Designing an antibody Fv against a chemoreceptor zinc-binding domain

How does a binder cover exposed hydrocarbon while also satisfying charges of both signs and a polar loop? That is the problem set by this largely helical site on a chemoreceptor zinc-binding domain-containing protein from Pseudomonadota. Nothing here has been assayed: every structure and every effect on binding is a model's prediction.

Target sequence: MDFDAAIAAHADWKVNFRIALATHSTVDAQRACSDKICVLGHWLHGEARSKLAGDKTYLQCVEAHRDFHEAAGEVAGAINRRDFQRAADMIDVGSKFHDASMRVAVAVRRLKTLAPA

Starting Fv: VH: QVQLVESGGGVVRPGRSLRLSCAASGFTDNNYQSNWVRQAPGKGLEWVAYINYDGSEKYYRDSVKGRFTISRDDSKNTLYLQMNSLRTEDTAVYYCARFKIGLSPFTGGLEYKIVWGLGTTVTVSS VL: DIVMTQSPLSLSVTPGEPASISCRSSQSIELREGLILLDWYLQKPGHSPQLLIYLVSKRASGVPDRFSGSGSGTEYTLKISRVEAEDVGVYYCMQFRPSSTTFGQGTKLEIK

Here is the predicted structure of the unmutated complex.
């Protein structure tokens, strides 16, 4: 599992939402809200689940990652309803999405320090 | 595989009209923004018109406002450019381009997709 | 309208040597929170344009790492670390806004 790539990929979601707002694009809300489709999600619900079951750091990462995708789905929904001002507020500092994004980054870094490379 | 194919170009006299079509194939949905971009012989690329994914917003280059109309028909998967009151300076190859900015569900990373058509030639001469 | 000005307009390069193309905007193209929608395109002879770089510095899929983009404010640069024969064509910068998308004039790259 490439933990640094996972952090970078999840940080890109904010950039993508900003681009969607600026270009009046749509995003796939159903896929945005799924915590099982991306590379990190596949690993967390596959290999990591069997190897790290019960580990507190692993469980915190699963929860943070789920919260992130729930928030991402809500942002995508607002964008797709053309509620652009609300969507912009939903990704700003202090928002549910921003806070969840920070928690995923922290949780993945903690997993990186516990798992062998 | 995705493809955009323009048609409707030709040779016309100034003041006449043409309607360009851009047929899309291989796309799984119509959630793309669409543009017309033109290129005069030996010159650079020039943006002409924009329409968003649901047709609710349309924008035009100043030199074509009031003469050109962009539209889309999602049931036919086709983008249109109605060009009225053509002038010699409208002579160009006309491209349609679709672009989508999205998120990869597999990587969680940014996806930036753009597809250009093959171009259709419009010649306006007396 | 935002005017995009490229320099040089023509460039002749020996294979294996570097090339650099600049693009200057008539005003800041920065959007909310530092977002800059600036692309670089290559149009090879007889072909439609193809995306090289987006968001100032991100390479499009399949674009070799010898291509890089940089810049801020009103000045942006495309660099090719080592020019190859397949790089011949016209390079365009583009700023994107739904109501006002503009291209640079193009830079023709030729092999010496």
């Amino acid at each position: 599992m490439d933990f640094d790539a996972a952090i970078a990929a999840h940080a890109d979601w904010k950039v993508n939402f900003r681009i969607a707002l600026a270009t009046h694009s749509t995003v796939d809300a159903q896929r945005a809200c799924s915590d099982k489709i991306c590379v990190l999600g596949h690993w967390l619900h596959g290999e990591a689940r069997s190897k790290l079951a019960g580990d507190k750091t692993y469980l915190q990462c699963v929860e943070a990652h789920r919260d992130f995708h729930e928030a991402a789905g809500e942002v995508a929904g607002a964008i797709n309803r053309r509620d652009f001002q609300r969507a912009a507020d939903m990704i700003d500092v202090g928002s549910k999405f921003h806070d969840a994004s920070m928690r995923v980054a922290v949780a993945v870094r903690r997993l990186k320090t516990l798992a062998p490379a | 595989q995705v493809q955009l194919v323009e048609s409707g170009g030709g040779v016309v006299r100034p003041g006449r009209s043409l309607r360009l079509s851009c047929a899309a194939s291989g796309f799984t949905d119509n959630n793309y923004q669409s543009n017309w971009v033109r290129q005069a012989p030996g010159k650079g690329l020039e943006w002409v018109a924009y329409i968003n994914y649901d047709g609710s917003e349309k924008y035009y280059r100043d030199s074509v406002k009031g003469r050109f109309t962009i539209s889309r028909d999602d049931s036919k998967n086709t983008l249109y450019l109605q060009m009225n009151s053509l002038r010699t300076e409208d002579t160009a190859v006309y491209y349609c381009a679709r672009f989508k900015i999205g998120l990869s569900p597999f990587t969680g990373g940014l996806e930036y997709k753009i597809v250009w058509g093959l171009g259709t030639t419009v010649t306006v001469s007396s | 309208d935002i005017v995009m000005t490229q320099s040089p307009l023509s460039l002749s390069v020996t294979p294996g040597e570097p090339a650099s193309i600049s693009c200057r905007s008539s005003q800041s193209i920065e959007l909310r929170e530092g977002l800059i929608l600036l692309d670089w395109y290559l149009q090879k002879p007889g072909h439609s344009p193809q995306l090289l770089i987006y968001l100032v510095s991100k390479r499009a899929s399949g674009v070799p790492d010898r291509f890089s983009g940089s810049g801020s404010g009103t000045e942006y640069t495309l660099k090719i670390s080592r020019v190859e024969a397949e790089d011949v064509g016209v390079y365009y910068c583009m700023q994107f806004r739904p109501s006002s998308t503009t291209f640079g004039q193009g830079t023709k790259l030729e092999i010496k």

Numbering runs sequentially along each chain. Binder residues are marked VH or VL, and unmarked residues belong to the target. At the start, VH Ile101, VL Leu35, VL Leu37 and VL Leu55 gather around target Ile19, while VH CDR2 faces the loop containing His24. Each candidate is compared with the working design, the best one so far.

1. Problem: If the working design acquires VL Leu37→Thr, which way does binding move?
Solution: Downward, most likely. This CDR1 leucine rests against target Ile19, and threonine is shorter and more polar, so it may leave that patch poorly covered. The edited Fv cannot be placed reliably on the target, which leaves its contacts unknown. The leucine stays.

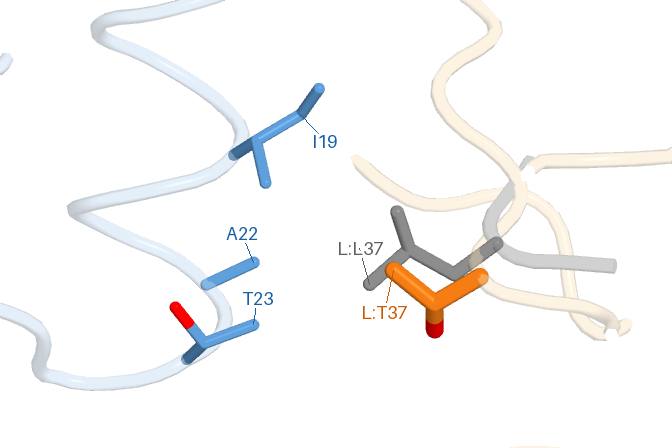
VL Leu37→Thr, with the old side chain in gray, the new one in orange and target Ile19, Ala22 and Thr23 in blue. Dashes in these pictures mark polar contacts in a single prediction; a bond that most other predictions lack is treated as absent in the text.

2. Problem: Does VL Leu35→Trp give the target a stronger partner?
Solution: No, a weaker one is predicted. This CDR1 leucine lies against Arg18 and Ile19. A broad, rigid indole may not fit the same space, though there is no dependable model of the new complex to confirm it. The edit is dropped.

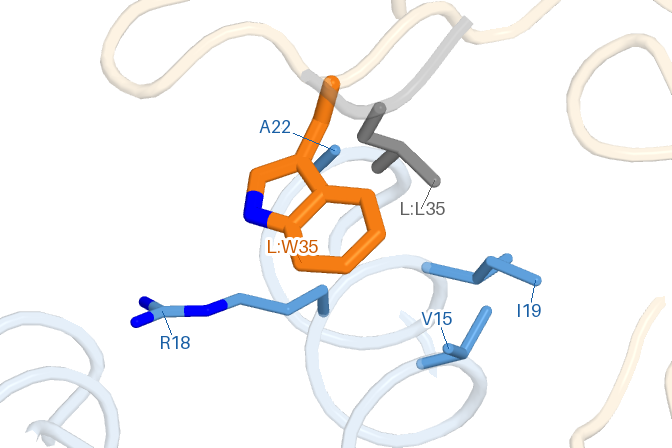
VL Leu35→Trp beside target Val15, Arg18, Ile19 and Ala22.

3. Problem: What is the binding outcome of VH Leu110→Val?
Solution: No meaningful shift is predicted. Leucine and valine both meet Asn16 from this CDR3 position, suggesting that a shorter hydrophobic group suffices. Elsewhere, VH Gln33 loses its packing against Thr23. The working design is unchanged.

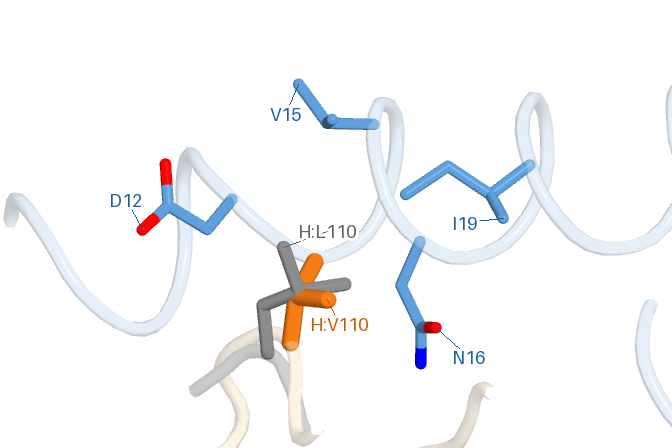
VH Leu110→Val with target Asp12, Val15, Asn16 and Ile19.

4. Problem: If we introduce VL Pro98→Gln, should the binder improve?
Solution: No, expect no meaningful change. The CDR3 proline leans on Thr23, whereas glutamine lies against His24 and hydrogen-bonds to it. Backbone hydrogen bonds appear elsewhere, but VL Leu35 and VL Leu37 both leave Ile19, so gains and losses may cancel. Proline stays.

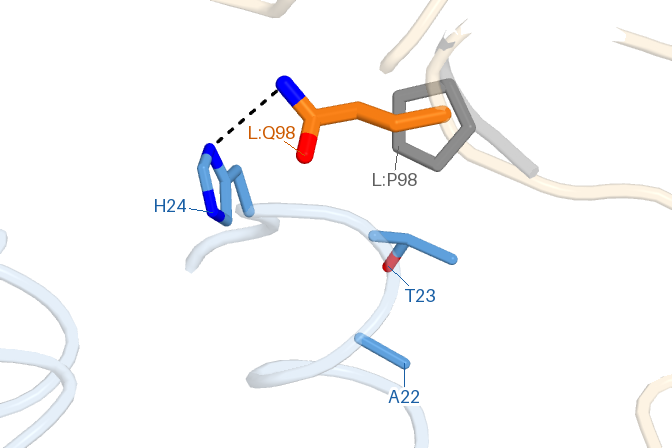
VL Pro98→Gln near target Ala22, Thr23 and His24.

5. Problem: Suppose the working design takes on VH Gly109→Arg. Where does binding go?
Solution: Upward, most likely, and by a large margin. The CDR3 glycine only grazes Ala9 and Trp13. Arginine stretches across Ala8 and Ala9 and forms a salt bridge with Asp12, which VH Leu103 and the VH Leu110 backbone now engage too. The likely advantage is that small alanines leave room for a long side chain whose positive tip reaches the acid, outweighing some lost contact at Thr23 and His24. The edit is carried forward.

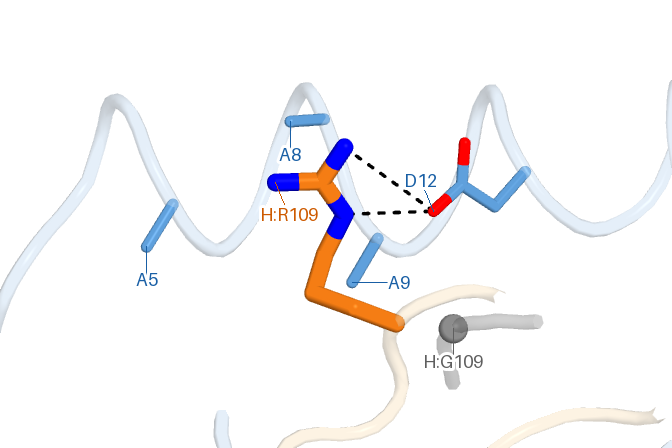
VH Gly109→Arg alongside target Ala5, Ala8, Ala9 and Asp12.

6. Problem: Do VH Asn31→Asp and VL Lys58→Arg together make a stronger partner?
Solution: Yes, a stronger one is predicted. VH position 31, in CDR1, only brushes Thr26 before and after. In VL CDR2, a lysine with no lasting contact becomes an arginine paired with Asp12, and elsewhere VH Ser56 gains a hydrogen bond to Arg82. The edits arrive together, so neither can claim the gain. Both join the working design.

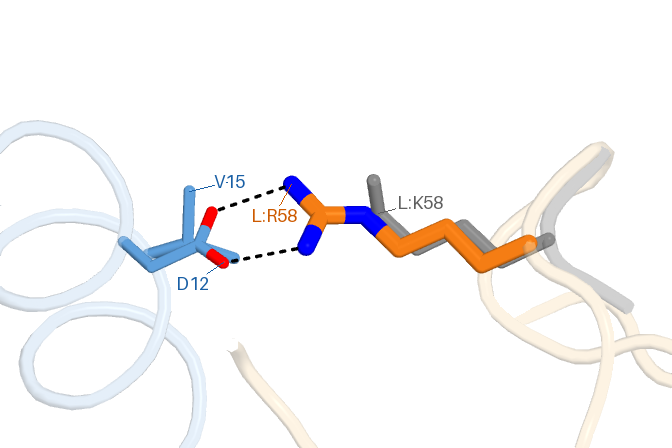
VL Lys58→Arg with target Asp12 and Val15.

7. Problem: What does VL Glu33→Asp do to binding?
Solution: The prediction shows no meaningful shift. This CDR1 glutamate hydrogen-bonds to Arg18 through its own backbone and sits near the like-charged Asp92. Aspartate lies against Lys14 and Arg18 and forms salt bridges with them, but remains near Asp92. The new ion pairs may do little more than repay the cost of shedding water. Glutamate stays.

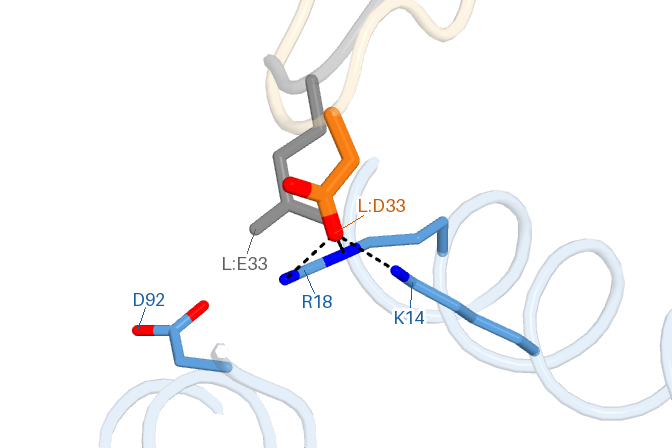
VL Glu33→Asp among target Lys14, Arg18 and Asp92.

8. Problem: Should we expect improvement from VH Leu110→Asn with VL Glu33→Arg?
Solution: No, expect a decline. The asparagine keeps leucine's contacts with Asp12 but gives up Val15 and Asn16, and the VH Ile101 backbone loses its hydrogen bond to Asn16. The arginine turns a repulsion with Asp92 into a salt bridge, which looks favorable. Lost nonpolar packing is thus the more plausible cause, though neither edit is tested alone. Both are dropped.

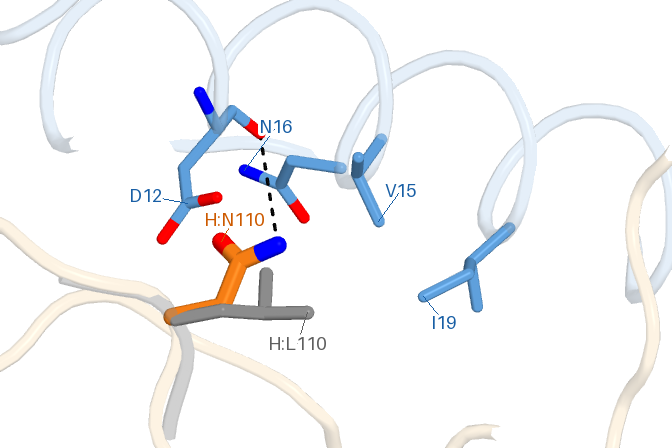
VH Leu110→Asn facing target Asp12, Val15, Asn16 and Ile19.

9. Problem: With VH Asp31→Ile in the working design, which way does binding move?
Solution: Probably nowhere. Either side chain only skims Thr26. Nearby, VH Asn52 gains a hydrogen bond to the target while VH Tyr50 and VH Ser56 lose theirs. When an acid and a hydrocarbon fare alike, the position probably contributes little directly. Aspartate stays.

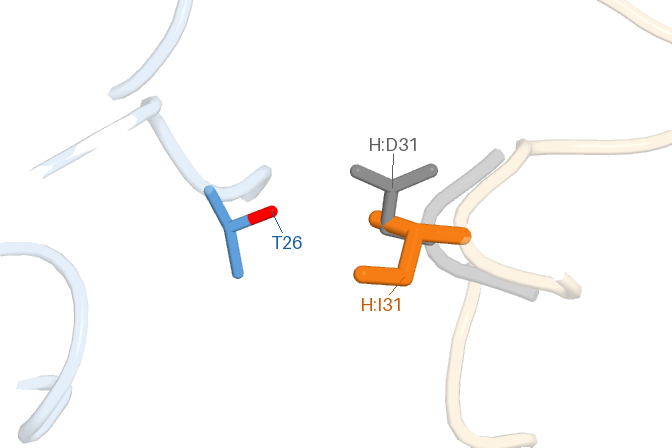
VH Asp31→Ile near target Thr26.

10. Problem: Does the target get a stronger partner from VL Arg58→Tyr?
Solution: No, an equivalent one is predicted. The salt bridge to Asp12 disappears, and tyrosine hardly reaches Asp12 or Val15. Meanwhile VH Lys100 gains hydrogen bonds to Thr26, and VH Leu110 meets Ile19. Either these compensate, or the bridge adds little with VH Arg109 already at that acid. Arginine stays.

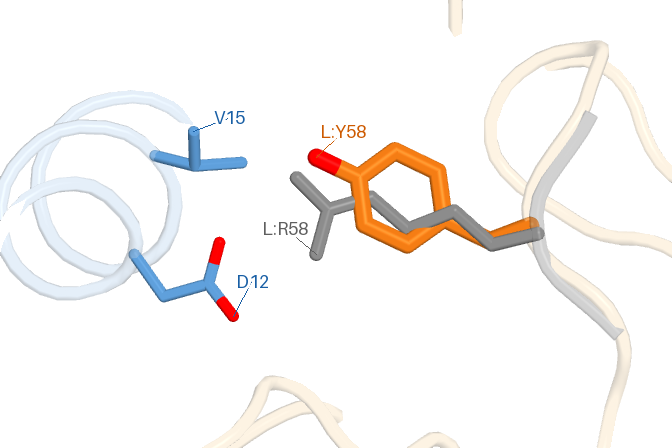
VL Arg58→Tyr beside target Asp12 and Val15.

11. Problem: What is the outcome for binding of VH Tyr53→Phe?
Solution: No meaningful shift is expected. Removing the hydroxyl from this CDR2 residue removes a hydrogen bond to Arg82, but the ring still covers Ser25 and Thr26. The hydroxyl therefore appears dispensable. The working design keeps tyrosine.

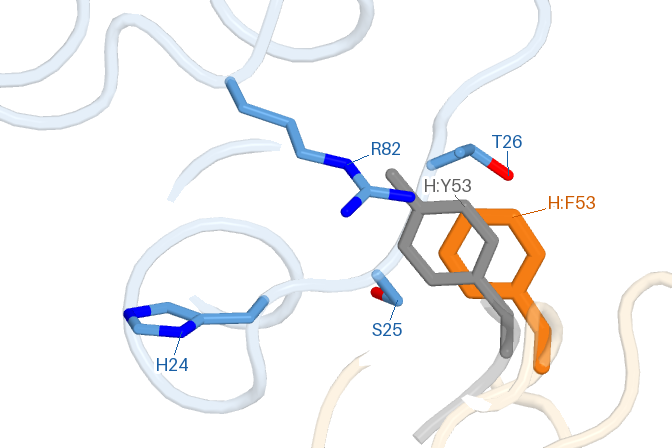
VH Tyr53→Phe with target His24, Ser25, Thr26 and Arg82.

12. Problem: If we introduce VH Tyr53→Ser and VH Arg109→Lys, should the binder improve?
Solution: No, a decline is expected. Serine scarcely reaches Ser25 and gives up Thr26 and Arg82. Lysine keeps the positive charge yet rests only on Ala9, losing Ala8 and the Asp12 salt bridge, perhaps because it lacks arginine's reach and broad guanidinium group. Either loss could explain the result, and neither edit is kept.

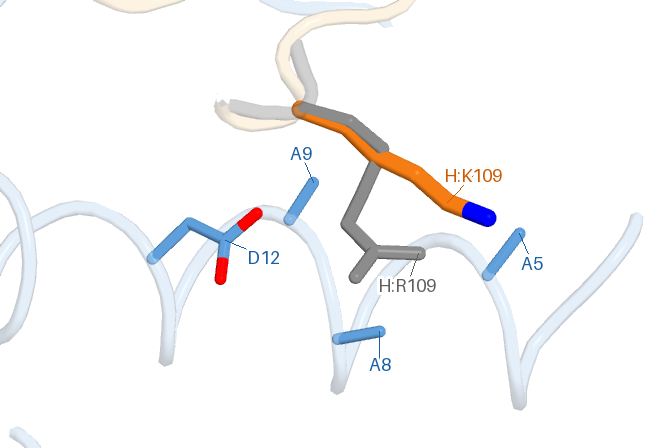
VH Arg109→Lys alongside target Ala5, Ala8, Ala9 and Asp12.

13. Problem: If the working design acquires VH Tyr53→Gln and VH Gly102→Lys, where does binding go?
Solution: Far downward, most likely. Glutamine preserves tyrosine's contacts and adds a hydrogen bond to the His24 backbone. The CDR3 glycine lies at the edge of Asn16, whereas lysine hovers by Thr26, Val27 and Asp28. VH Asp54 loses its salt bridge to Arg82, and VH Arg109 its packing against Asp12. Replacing a flexible glycine may disturb the loop, but the paired edits leave that unproven. Both are dropped.

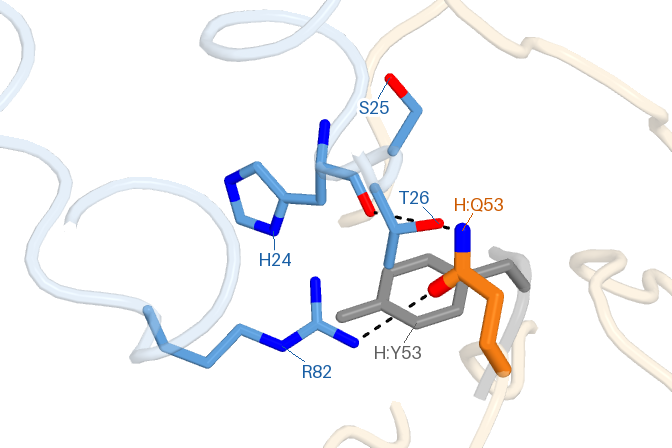
VH Tyr53→Gln near target His24, Ser25, Thr26 and Arg82.

14. Problem: Do VL Gly34→Phe and VL Leu55→Asp give the target a stronger partner?
Solution: No, a much weaker one is predicted. The CDR1 glycine brushes Arg18, and phenylalanine finds no stable contact. In CDR2, leucine on Ile19 gives way to aspartate against Val15, and VH CDR3 contacts rearrange. Pressing a carboxylate against hydrocarbon is probably costly, although losing the glycine may also matter. Neither edit is kept.

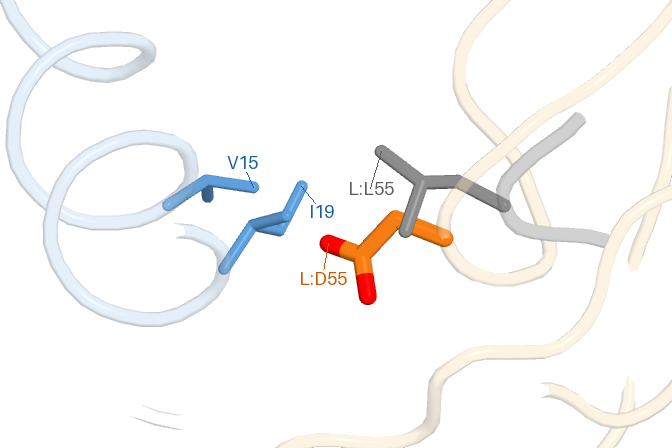
VL Leu55→Asp facing target Val15 and Ile19.

15. Problem: What happens to binding with VH Phe106→Thr?
Solution: An improvement is predicted. Both residues make only glancing contact with Val39 from CDR3, so local contacts do not explain it. Elsewhere, VH Lys100 gains hydrogen bonds to Thr26 and VH Asn52 bonds to the His24 backbone, while VH Tyr50 releases the Thr23 backbone and VH Leu110 leaves Val15. The Fv may be settling a little differently. The edit is carried forward.

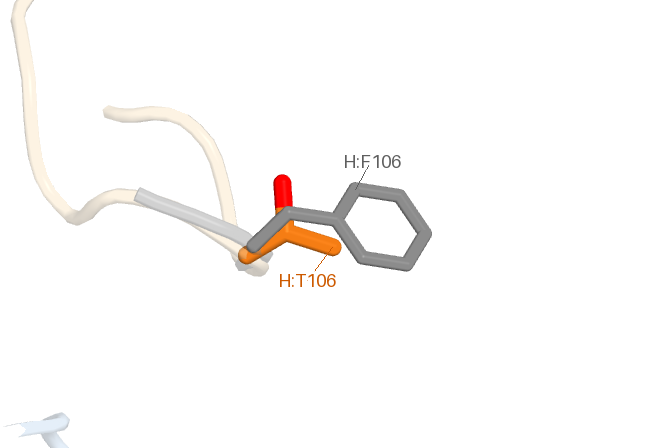
VH Phe106→Thr, with no target residue close enough to be drawn.

The best design overall is candidate 15, which carries VH Asn31→Asp, VH Phe106→Thr, VH Gly109→Arg and VL Lys58→Arg. It is predicted to be a far better binder than the starting Fv, and its interface is modelled with confidence.

Final Fv: VH: QVQLVESGGGVVRPGRSLRLSCAASGFTDNDYQSNWVRQAPGKGLEWVAYINYDGSEKYYRDSVKGRFTISRDDSKNTLYLQMNSLRTEDTAVYYCARFKIGLSPTTGRLEYKIVWGLGTTVTVSS VL: DIVMTQSPLSLSVTPGEPASISCRSSQSIELREGLILLDWYLQKPGHSPQLLIYLVSRRASGVPDRFSGSGSGTEYTLKISRVEAEDVGVYYCMQFRPSSTTFGQGTKLEIK

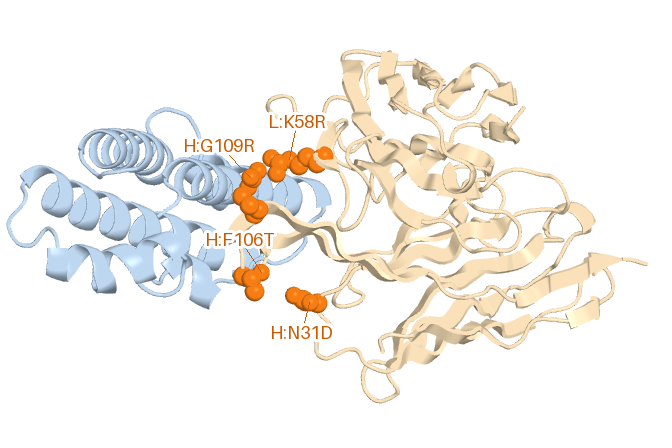
The whole final complex, with the target in pale blue, the binder in pale orange and the side chains that differ from the start as orange spheres.

What does this target want from a binder? The predictions most clearly favor arginine at VH 109, lying across target Ala8 and Ala9 and pairing with Asp12. Along the same helix they favor medium-sized hydrophobic side chains: VH Ile101, VH Leu103, leucine or valine at VH 110, and leucines at VL 35 and VL 55 around Ile19. Leucine also fares better than threonine at VL 37, although it is not among the final contacts.

Toward the target's loop, VL Phe96 and VL Pro98 cover Thr23, and either tyrosine or phenylalanine serves at VH 53 over Ser25 and Thr26. Polar side chains complete the modelled interface, with VH Asn52 and VH Glu57 at His24, VH Lys100 at Thr26 and VH Asp54 at Arg82. Threonine is favored over phenylalanine at VH 106, while VH 31 and VL 58 each tolerate very different chemistry.

The predictions argue against bulky or polar replacements for the leucines around Ile19. Less certainly, because the evidence comes from paired edits, they disfavor lysine at VH 109, asparagine at VH 110, serine at VH 53 and large residues in place of VH Gly102 or VL Gly34. They also show that a new salt bridge or hydrogen bond is no assurance of a gain, and should be weighed against the packing it displaces.